# Designing a nanobody against a DUF4258 domain-containing protein

The target, a DUF4258 domain-containing protein from Alphaproteobacteria: MTLYWTGHARDRLLERNLIMSDVLHVLKRGFVYEEAEPSTRHGLFKYAMESPTPNSGARTVRVVVVPDVGTVGLKIVTVMWKDEPRN

The starting nanobody, numbered sequentially along its chain: QVQLQESGGGLVQAGGSLRLSCAASGSDVIIISMDWDRQAPGKQRELVATIYDNGITDYADSVKGRFTISRDNAKNTVYLQMNSLKPEDTAVYYCNAIAQIGRNILREYWGQGTQVTVSS

The two are predicted to dock like this:
Amino acid sequence: MTLYWTGHARDRLLERNLIMSDVLHVLKRGFVYEEAEPSTRHGLFKYAMESPTPNSGARTVRVVVVPDVGTVGLKIVTVMWKDEPRN
Amino acid sequence: QVQLQESGGGLVQAGGSLRLSCAASGSDVIIISMDWDRQAPGKQRELVATIYDNGITDYADSVKGRFTISRDNAKNTVYLQMNSLKPEDTAVYYCNAIAQIGRNILREYWGQGTQVTVSS
């Protein structure tokens, strides 16, 4: 399996002082939300996965991914805190 | 490219111990995580233990307190120390690595597996 990062996802990671291992932990141990959302690209769907991570304390990290149906791959589209405050 | 070689499996009595090794070799890539997974006949593969490049570890609940994952950076080798073994630990144990192969690209690599059999 191959994991691809968008520039947006890397920026979001850095803004939150999260590291790549936090994202990997969500992918290894996290729960998938039931409803897939349509991607902006034709024929693709976004999924959200969530978990606390070893570096996050009790705070839940949310990772948005798009499976690549044409290859054995997974695109990491964005990373965020589940509980992010409203602006 | 990364190649993974497991060793240390075998037959052991319940209550006994084994130590698995996973030696990583290949191109100059950065390994971000190393896992031990296991699969018993007729069951789905289970993630047993993980060690990340920053030294953080994580374990499945079924093995906490009994199994320990560790790394020897000089040998590029990861170990799984398995103590207080139970018959339900019987499985093929696989080493898995996730390596950075590009600025925004990670790739997963698997070993061939090593059999662990725990007799009652």

All structures and binding effects described here are computed predictions, not measurements.

## 1. Y52K and D58A

Predicted consequence of Y52K and D58A: greatly weakened binding. Both positions lie in the binder's CDR2. In the parent, Y52 rests against the target's helical residues S21 and H25, while D58 touches H25 and forms a salt bridge with target R29. The variant has no reliable modelled placement. Trading a ring and an acid for lysine and alanine probably suits this basic helix poorly. The starting design remains the parent.

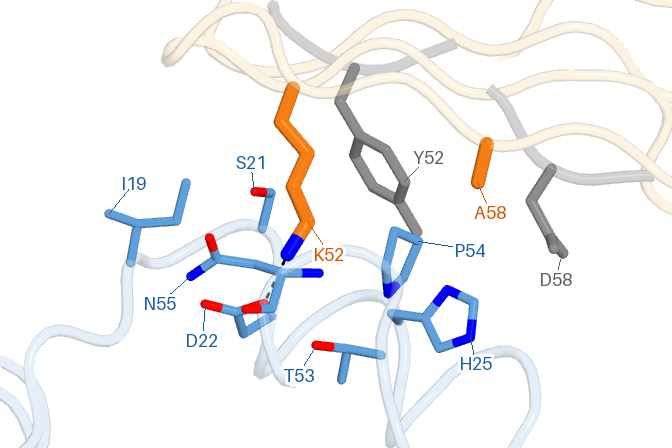
Y52K and D58A near target S21, H25 and P54, with old side chains in gray, new ones in orange and target residues in blue. The close-ups each come from a single predicted structure, whose polar contacts are dashed; the description keeps to bonds found in a majority of the models.

## 2. D35E, D58S, N96E and L106W

With D35E, D58S, N96E and L106W, this binder is predicted to grip the target worse. The parent's D35 and D58 form salt bridges with target K28 and R29, respectively, and its N96 grazes K28. In CDR3, L106 pairs its backbone with target L3 and nestles against L3 and M20. No dependable complex emerges for the variant, so lost charge pairing cannot be separated from crowding by tryptophan. The mutations are dropped.

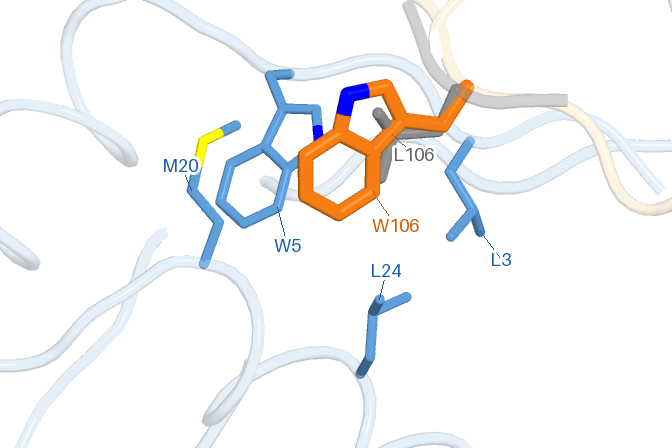
L106W beside target L3, W5, M20 and L24.

## 3. I105L and R107K

The I105L and R107K variant is expected to keep roughly the affinity of the parent. These CDR3 residues run alongside the target's N-terminal strand. Leucine retains isoleucine's contact with target Y4 and also reaches T2. Lysine gives up arginine's hydrogen bond to T2, and the backbone of binder R103 loses its bond to target R10. The small gains and losses may cancel, and the parent stays.

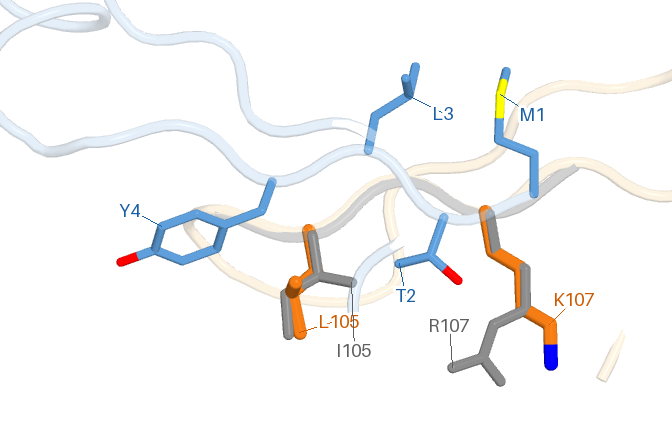
I105L and R107K along target M1, T2, L3 and Y4.

## 4. S33L and N54L

Computed for S33L and N54L: weaker binding to the target. In CDR1, leucine leans on target L24 and K28, which S33 only brushes. In CDR2, the other leucine settles against target I19. Binder T50 loses touch with target K28, but new hydrogen bonds appear elsewhere, so the contacts do not readily explain the decline. Neither mutation is kept.

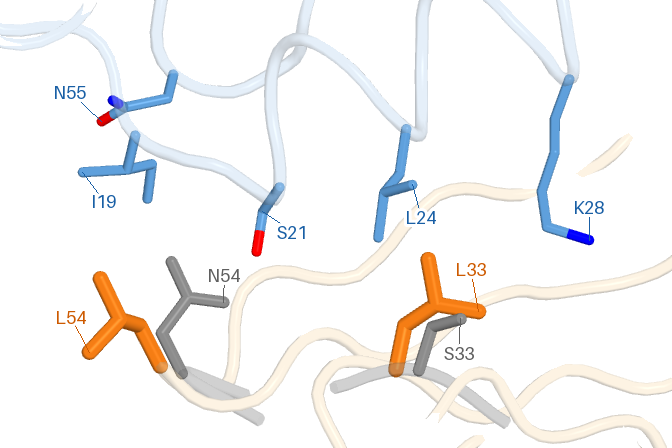
S33L and N54L near target I19, S21, L24 and K28.

## 5. I30R and I98Y

The mutations are I30R and I98Y, and predicted affinity for the target improves. Position 30 in CDR1 makes no lasting contact before or after. In CDR3, I98 touches target L24, whereas the larger tyrosine spans both L24 and L3, and binder L106 now reaches L24 as well. The ring plausibly fills out a hydrophobic patch between the target's strand and helix, although its effect is not tested alone. This variant becomes the parent.

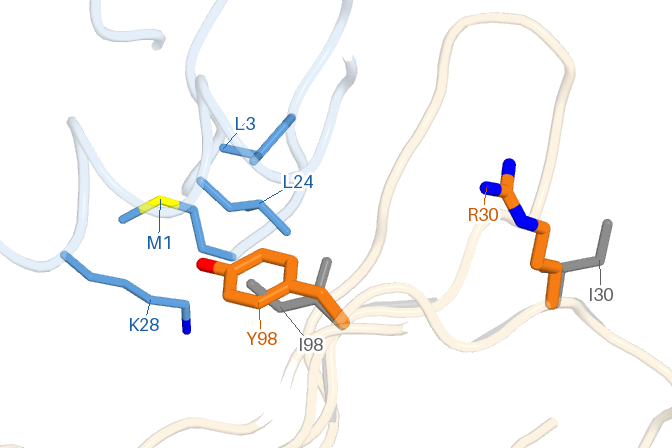
I98Y and I30R, shown with target M1, L3, L24 and K28.

## 6. I105D and E108L

Predicted consequence of I105D and E108L: much weaker binding. The parent's I105 lies against target Y4, but aspartate, short and charged, hardly reaches it. At binder position 108, leucine preserves the backbone pairing with target M1 but loses glutamate's side-chain hydrogen bond and packing there. Both changes appear to loosen CDR3 from the target's strand, and both are discarded.

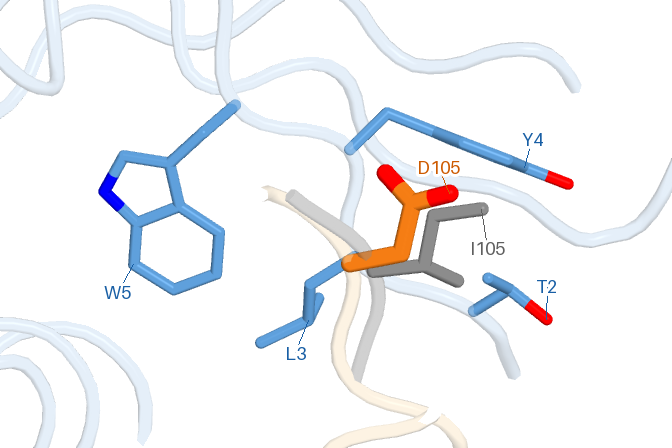
I105D beside target T2, L3, Y4 and W5.

## 7. I32L and I56S

With I32L and I56S, this binder is predicted to grip the target better. In CDR1, I32 contacts target S21 and L24. Leucine, which branches farther from the backbone, sits against M20 and L24, and its backbone hydrogen-bonds to S21. In CDR2, serine maintains isoleucine's contact with target P54, and binder N54 gains contact with target I19. A closer fit to the helix may underlie the gain. Both mutations carry forward into the new parent.

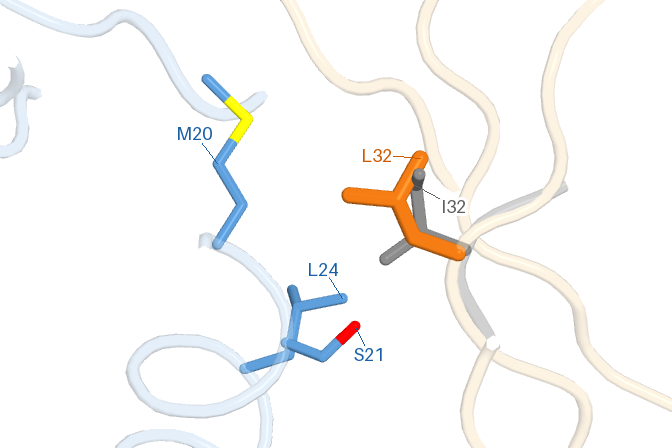
I32L against target M20, S21 and L24.

## 8. L32E, S56V, Y98F and E108Q

The L32E, S56V, Y98F and E108Q variant is expected to lose affinity for the target. E32 still touches target M20 but loses L24 and the bond to S21. Binder V56 and F98 retain their predecessors' contacts, while Q108 stays on target M1 with one hydrogen bond missing. A charge placed against a hydrophobic patch makes L32E the likeliest cause, though it is not isolated. The parent is unchanged.

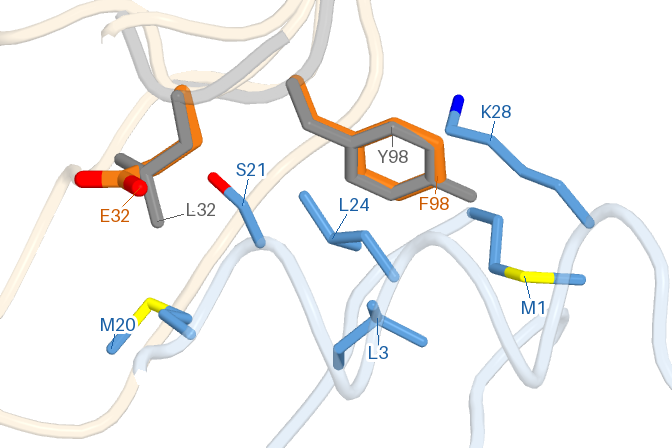
Y98F and L32E near target L3, M20, S21 and L24.

## 9. D35Y and S56R

Computed for D35Y and S56R: weaker binding to the target. Tyrosine touches target K28 but cannot reproduce the salt bridge made by D35. Arginine exchanges serine's packing on the target's loop for hydrogen bonds to P54 and N55. Meanwhile, binder Y52 and D58 both lose their packing against target H25. The new bonds apparently fail to make up for a poorer hold on the helix, and the variant is set aside.

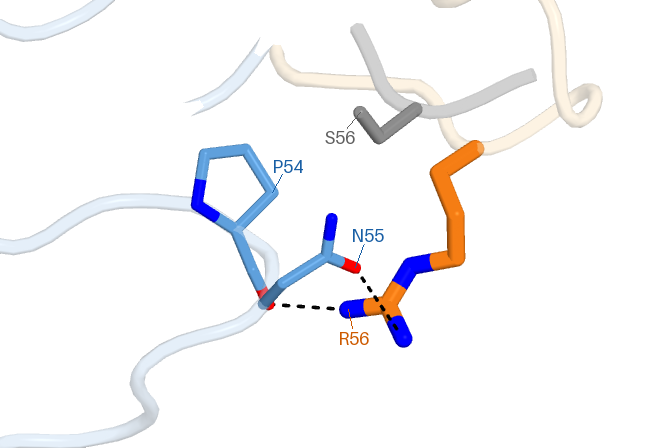
S56R beside target P54 and N55.

## 10. D53G and N104L

This variant carries D53G and N104L, and its predicted affinity for the target worsens. Glycine removes the hydrogen bond from D53 in CDR2 to target S21. In CDR3, leucine keeps the backbone pairing with target W5, but can only lie against target R10, where N104 makes a hydrogen bond. Either lost polar contact could account for the result. The parent stays.

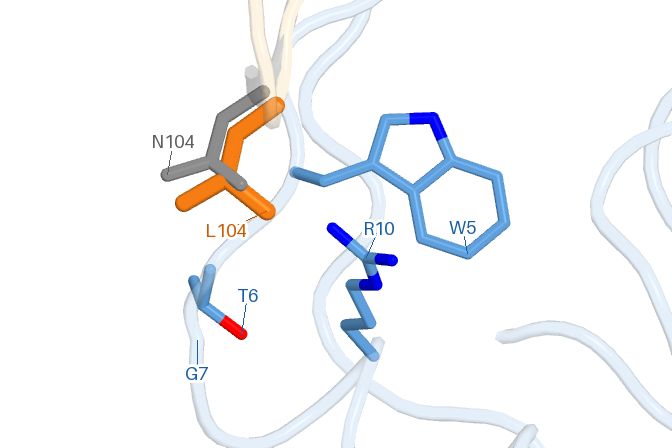
N104L near target W5, T6, G7 and R10.

## 11. D58Y and N104F

Predicted consequence of D58Y and N104F: weakened binding. Y58 touches target H25 and hydrogen-bonds to R29, but the parent's salt bridge is gone. F104 rests on target W5 and R10 without asparagine's hydrogen bond to R10. These target arginines seem to prefer charged or small polar partners to aromatic bulk. Neither mutation is retained.

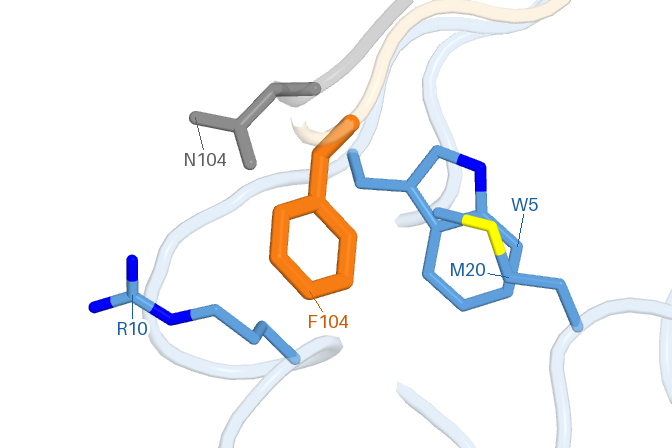
N104F near target W5, R10 and M20.

## 12. S56Q and Y98W

With S56Q and Y98W, this binder is predicted to grip the target about the same. Glutamine touches target P54 just as serine does. Tryptophan covers target L3 and L24, like tyrosine, and extends to M1. The patch evidently has room for a larger ring, but the pair brings no clear benefit, so the parent keeps S56 and Y98.

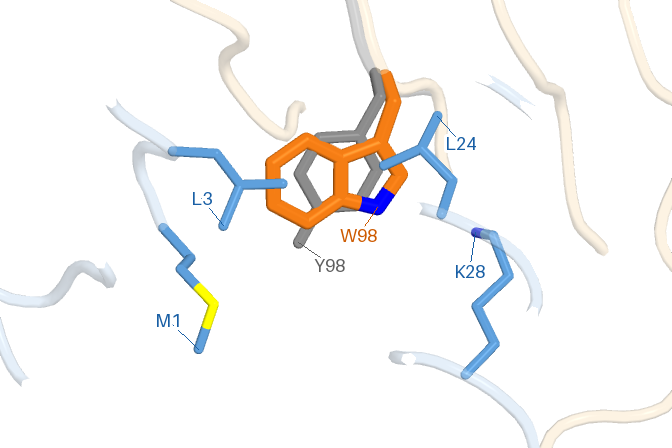
Y98W beside target M1, L3, L24 and K28.

## 13. N54G, G102T, R107E and E108Q

The N54G, G102T, R107E and E108Q variant is expected to gain affinity for the target. Glycine gives up the contact with target I19, and binder position 102 has no steady partner either way. E107 skims target M1 and T2 as arginine does, while Q108 preserves glutamate's interactions with M1. Elsewhere, binder L32 loses its bond to target S21, and binder N104 its packing on target W5.

The contacts do not explain the gain, and E108Q also appears in variant 8, which fares worse than its parent. All four mutations carry forward into the new parent.

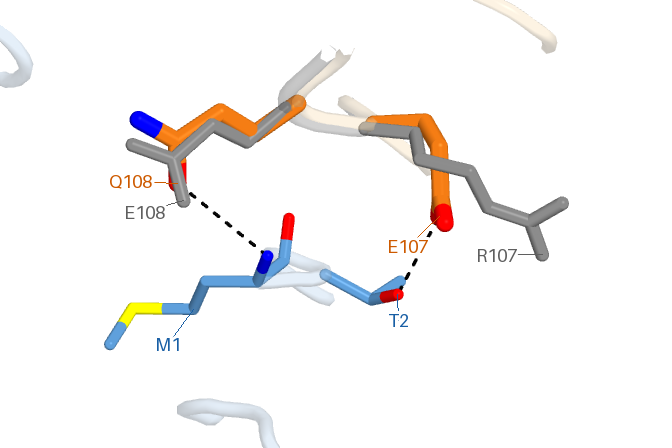
E108Q and R107E beside target M1 and T2.

## 14. T50V and N104D

Computed for T50V and N104D: essentially unaltered binding to the target. In CDR2, valine matches threonine's shape and stays against target K28, although the binder's framework residue L47 loses that contact. D104 keeps the backbone pairing with target W5 and turns the hydrogen bond to R10 into a salt bridge. A small polar side chain, neutral or acidic, appears acceptable here. With no net gain, the parent stays.

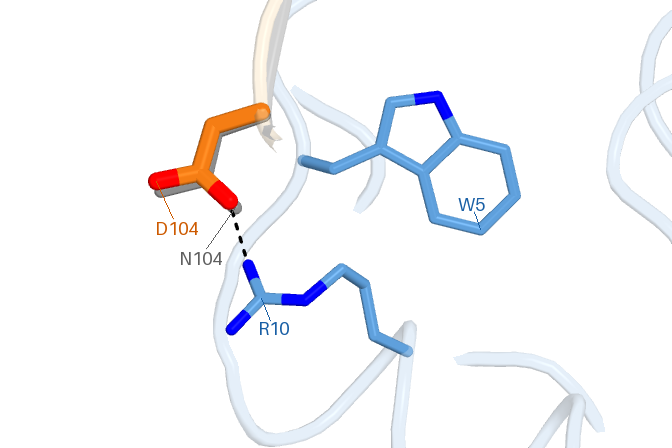
N104D beside target W5 and R10.

## 15. Y52N and D58L

Here the mutations are Y52N and D58L, and predicted affinity for the target falls sharply. The parent's Y52 spans target S21, H25, K28 and P54, whereas asparagine reaches only S21. L58 touches target H25 but cannot pair with the charge of R29. Binder L32, L47 and T50 also lose contacts, suggesting that the original pair helps seat the whole binder on the helix. The variant is discarded.

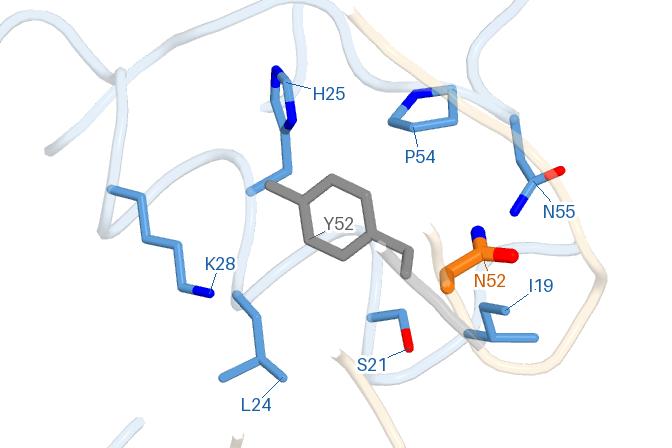
Y52N near target S21, H25, K28 and P54.

## 16. S33Q and N104M

Predicted consequence of S33Q and N104M: greatly weakened binding. The parent's S33 sits just within reach of target L24 and K28, and its N104 hydrogen-bonds to target R10. The variant cannot be placed on the target with any certainty. Glutamine may crowd the helix, and methionine is a poor partner for arginine, in line with variants 4, 10 and 11. The parent stays.

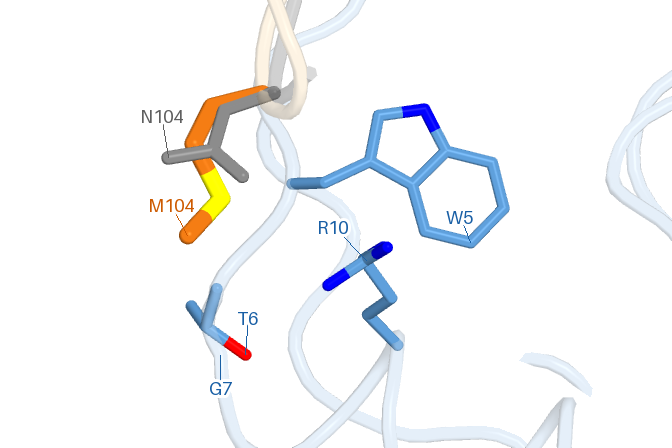
N104M near target W5, T6, G7 and R10.

## 17. Y52R and Q100D

With Y52R and Q100D, this binder is predicted to grip the target far worse. The parent's Q100, in CDR3, only grazes target M20, while its Y52 has a broad footprint on the helix. Modelling yields no trustworthy arrangement for the variant. Losing the ring and adding positive charge near target K28 is the more plausible cause. Both mutations are dropped.

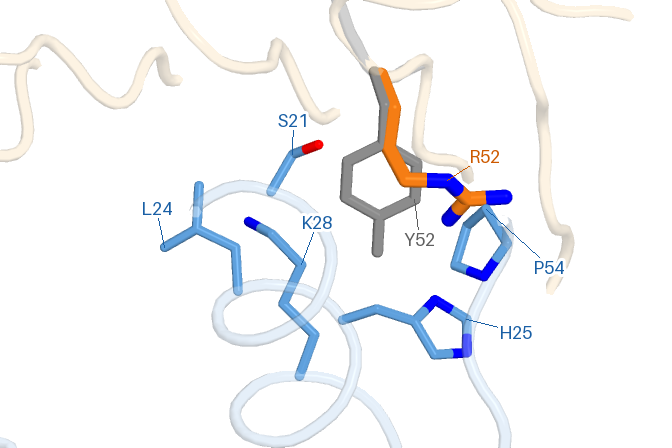
Y52R laid onto the parent's pose, near target S21, H25, K28 and P54.

## 18. Y98R and I105L

The Y98R and I105L variant is expected to lose a great deal of affinity for the target. In the parent, Y98 covers target L3 and L24, and I105 meets target Y4. The variant finds no convincing bound position. Because I105L is tolerated in variant 3, suspicion falls on arginine, which would bring a charge to a hydrophobic patch close to target K28. The parent stands.

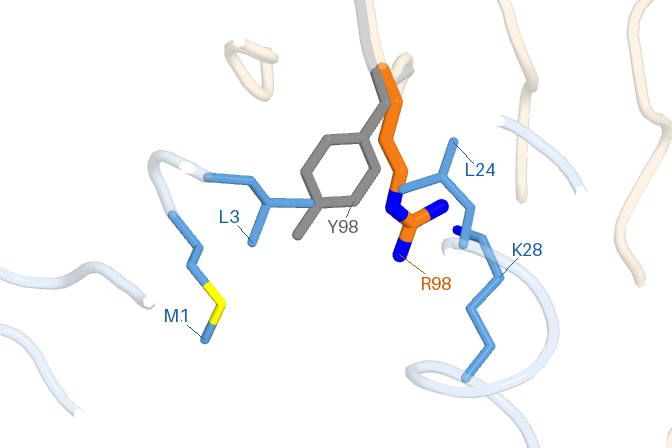
Y98R laid onto the parent's pose, near target M1, L3, L24 and K28.

## The final design

Variant 13 is the best overall, with a confidently modelled interface and far stronger predicted binding than the start. It carries I30R, I32L, N54G, I56S, I98Y, G102T, R107E and E108Q.

Its sequence: QVQLQESGGGLVQAGGSLRLSCAASGSDVRILSMDWDRQAPGKQRELVATIYDGGSTDYADSVKGRFTISRDNAKNTVYLQMNSLKPEDTAVYYCNAYAQITRNILEQYWGQGTQVTVSS

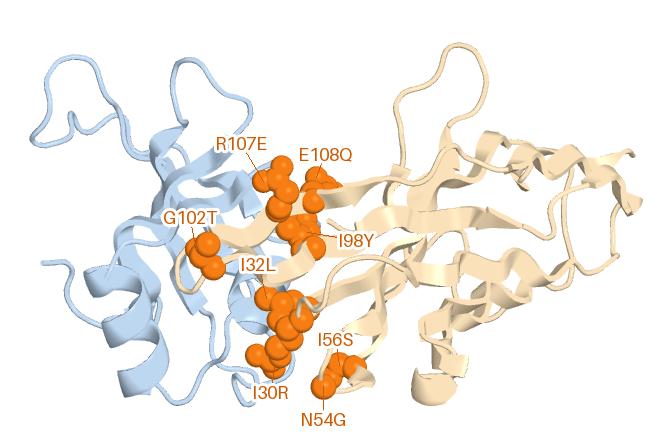
The final complex, with the target in pale blue, the binder in pale orange and side chains that differ from the start as orange spheres.

## What this target wants from a binder

Every variant combines mutations, so preferences at single positions are inferences. On the target's helix, the predictions favor tyrosine at binder position 52, lying across S21 and H25, with binder D35 and D58 pairing with target K28 and R29, and binder D53 bonding to target S21. On the hydrophobic patch of target L3, M20 and L24, they favor leucine at binder positions 32 and 106 and a large aromatic residue, tyrosine or tryptophan, at 98.

Along the target's strand, the favored CDR3 pairs its backbone at 104, 106 and 108 with target W5, L3 and M1. It offers asparagine or aspartate at 104 to target R10, isoleucine or leucine at 105 to target Y4, and glutamine or glutamate at 108 to target M1.

The predictions argue against replacing binder Y52, D35 or D58, enlarging S33, placing charges at 32, 98 or 105, and putting a hydrophobic side chain at 104. Extra contacts alone are no assurance of better predicted binding.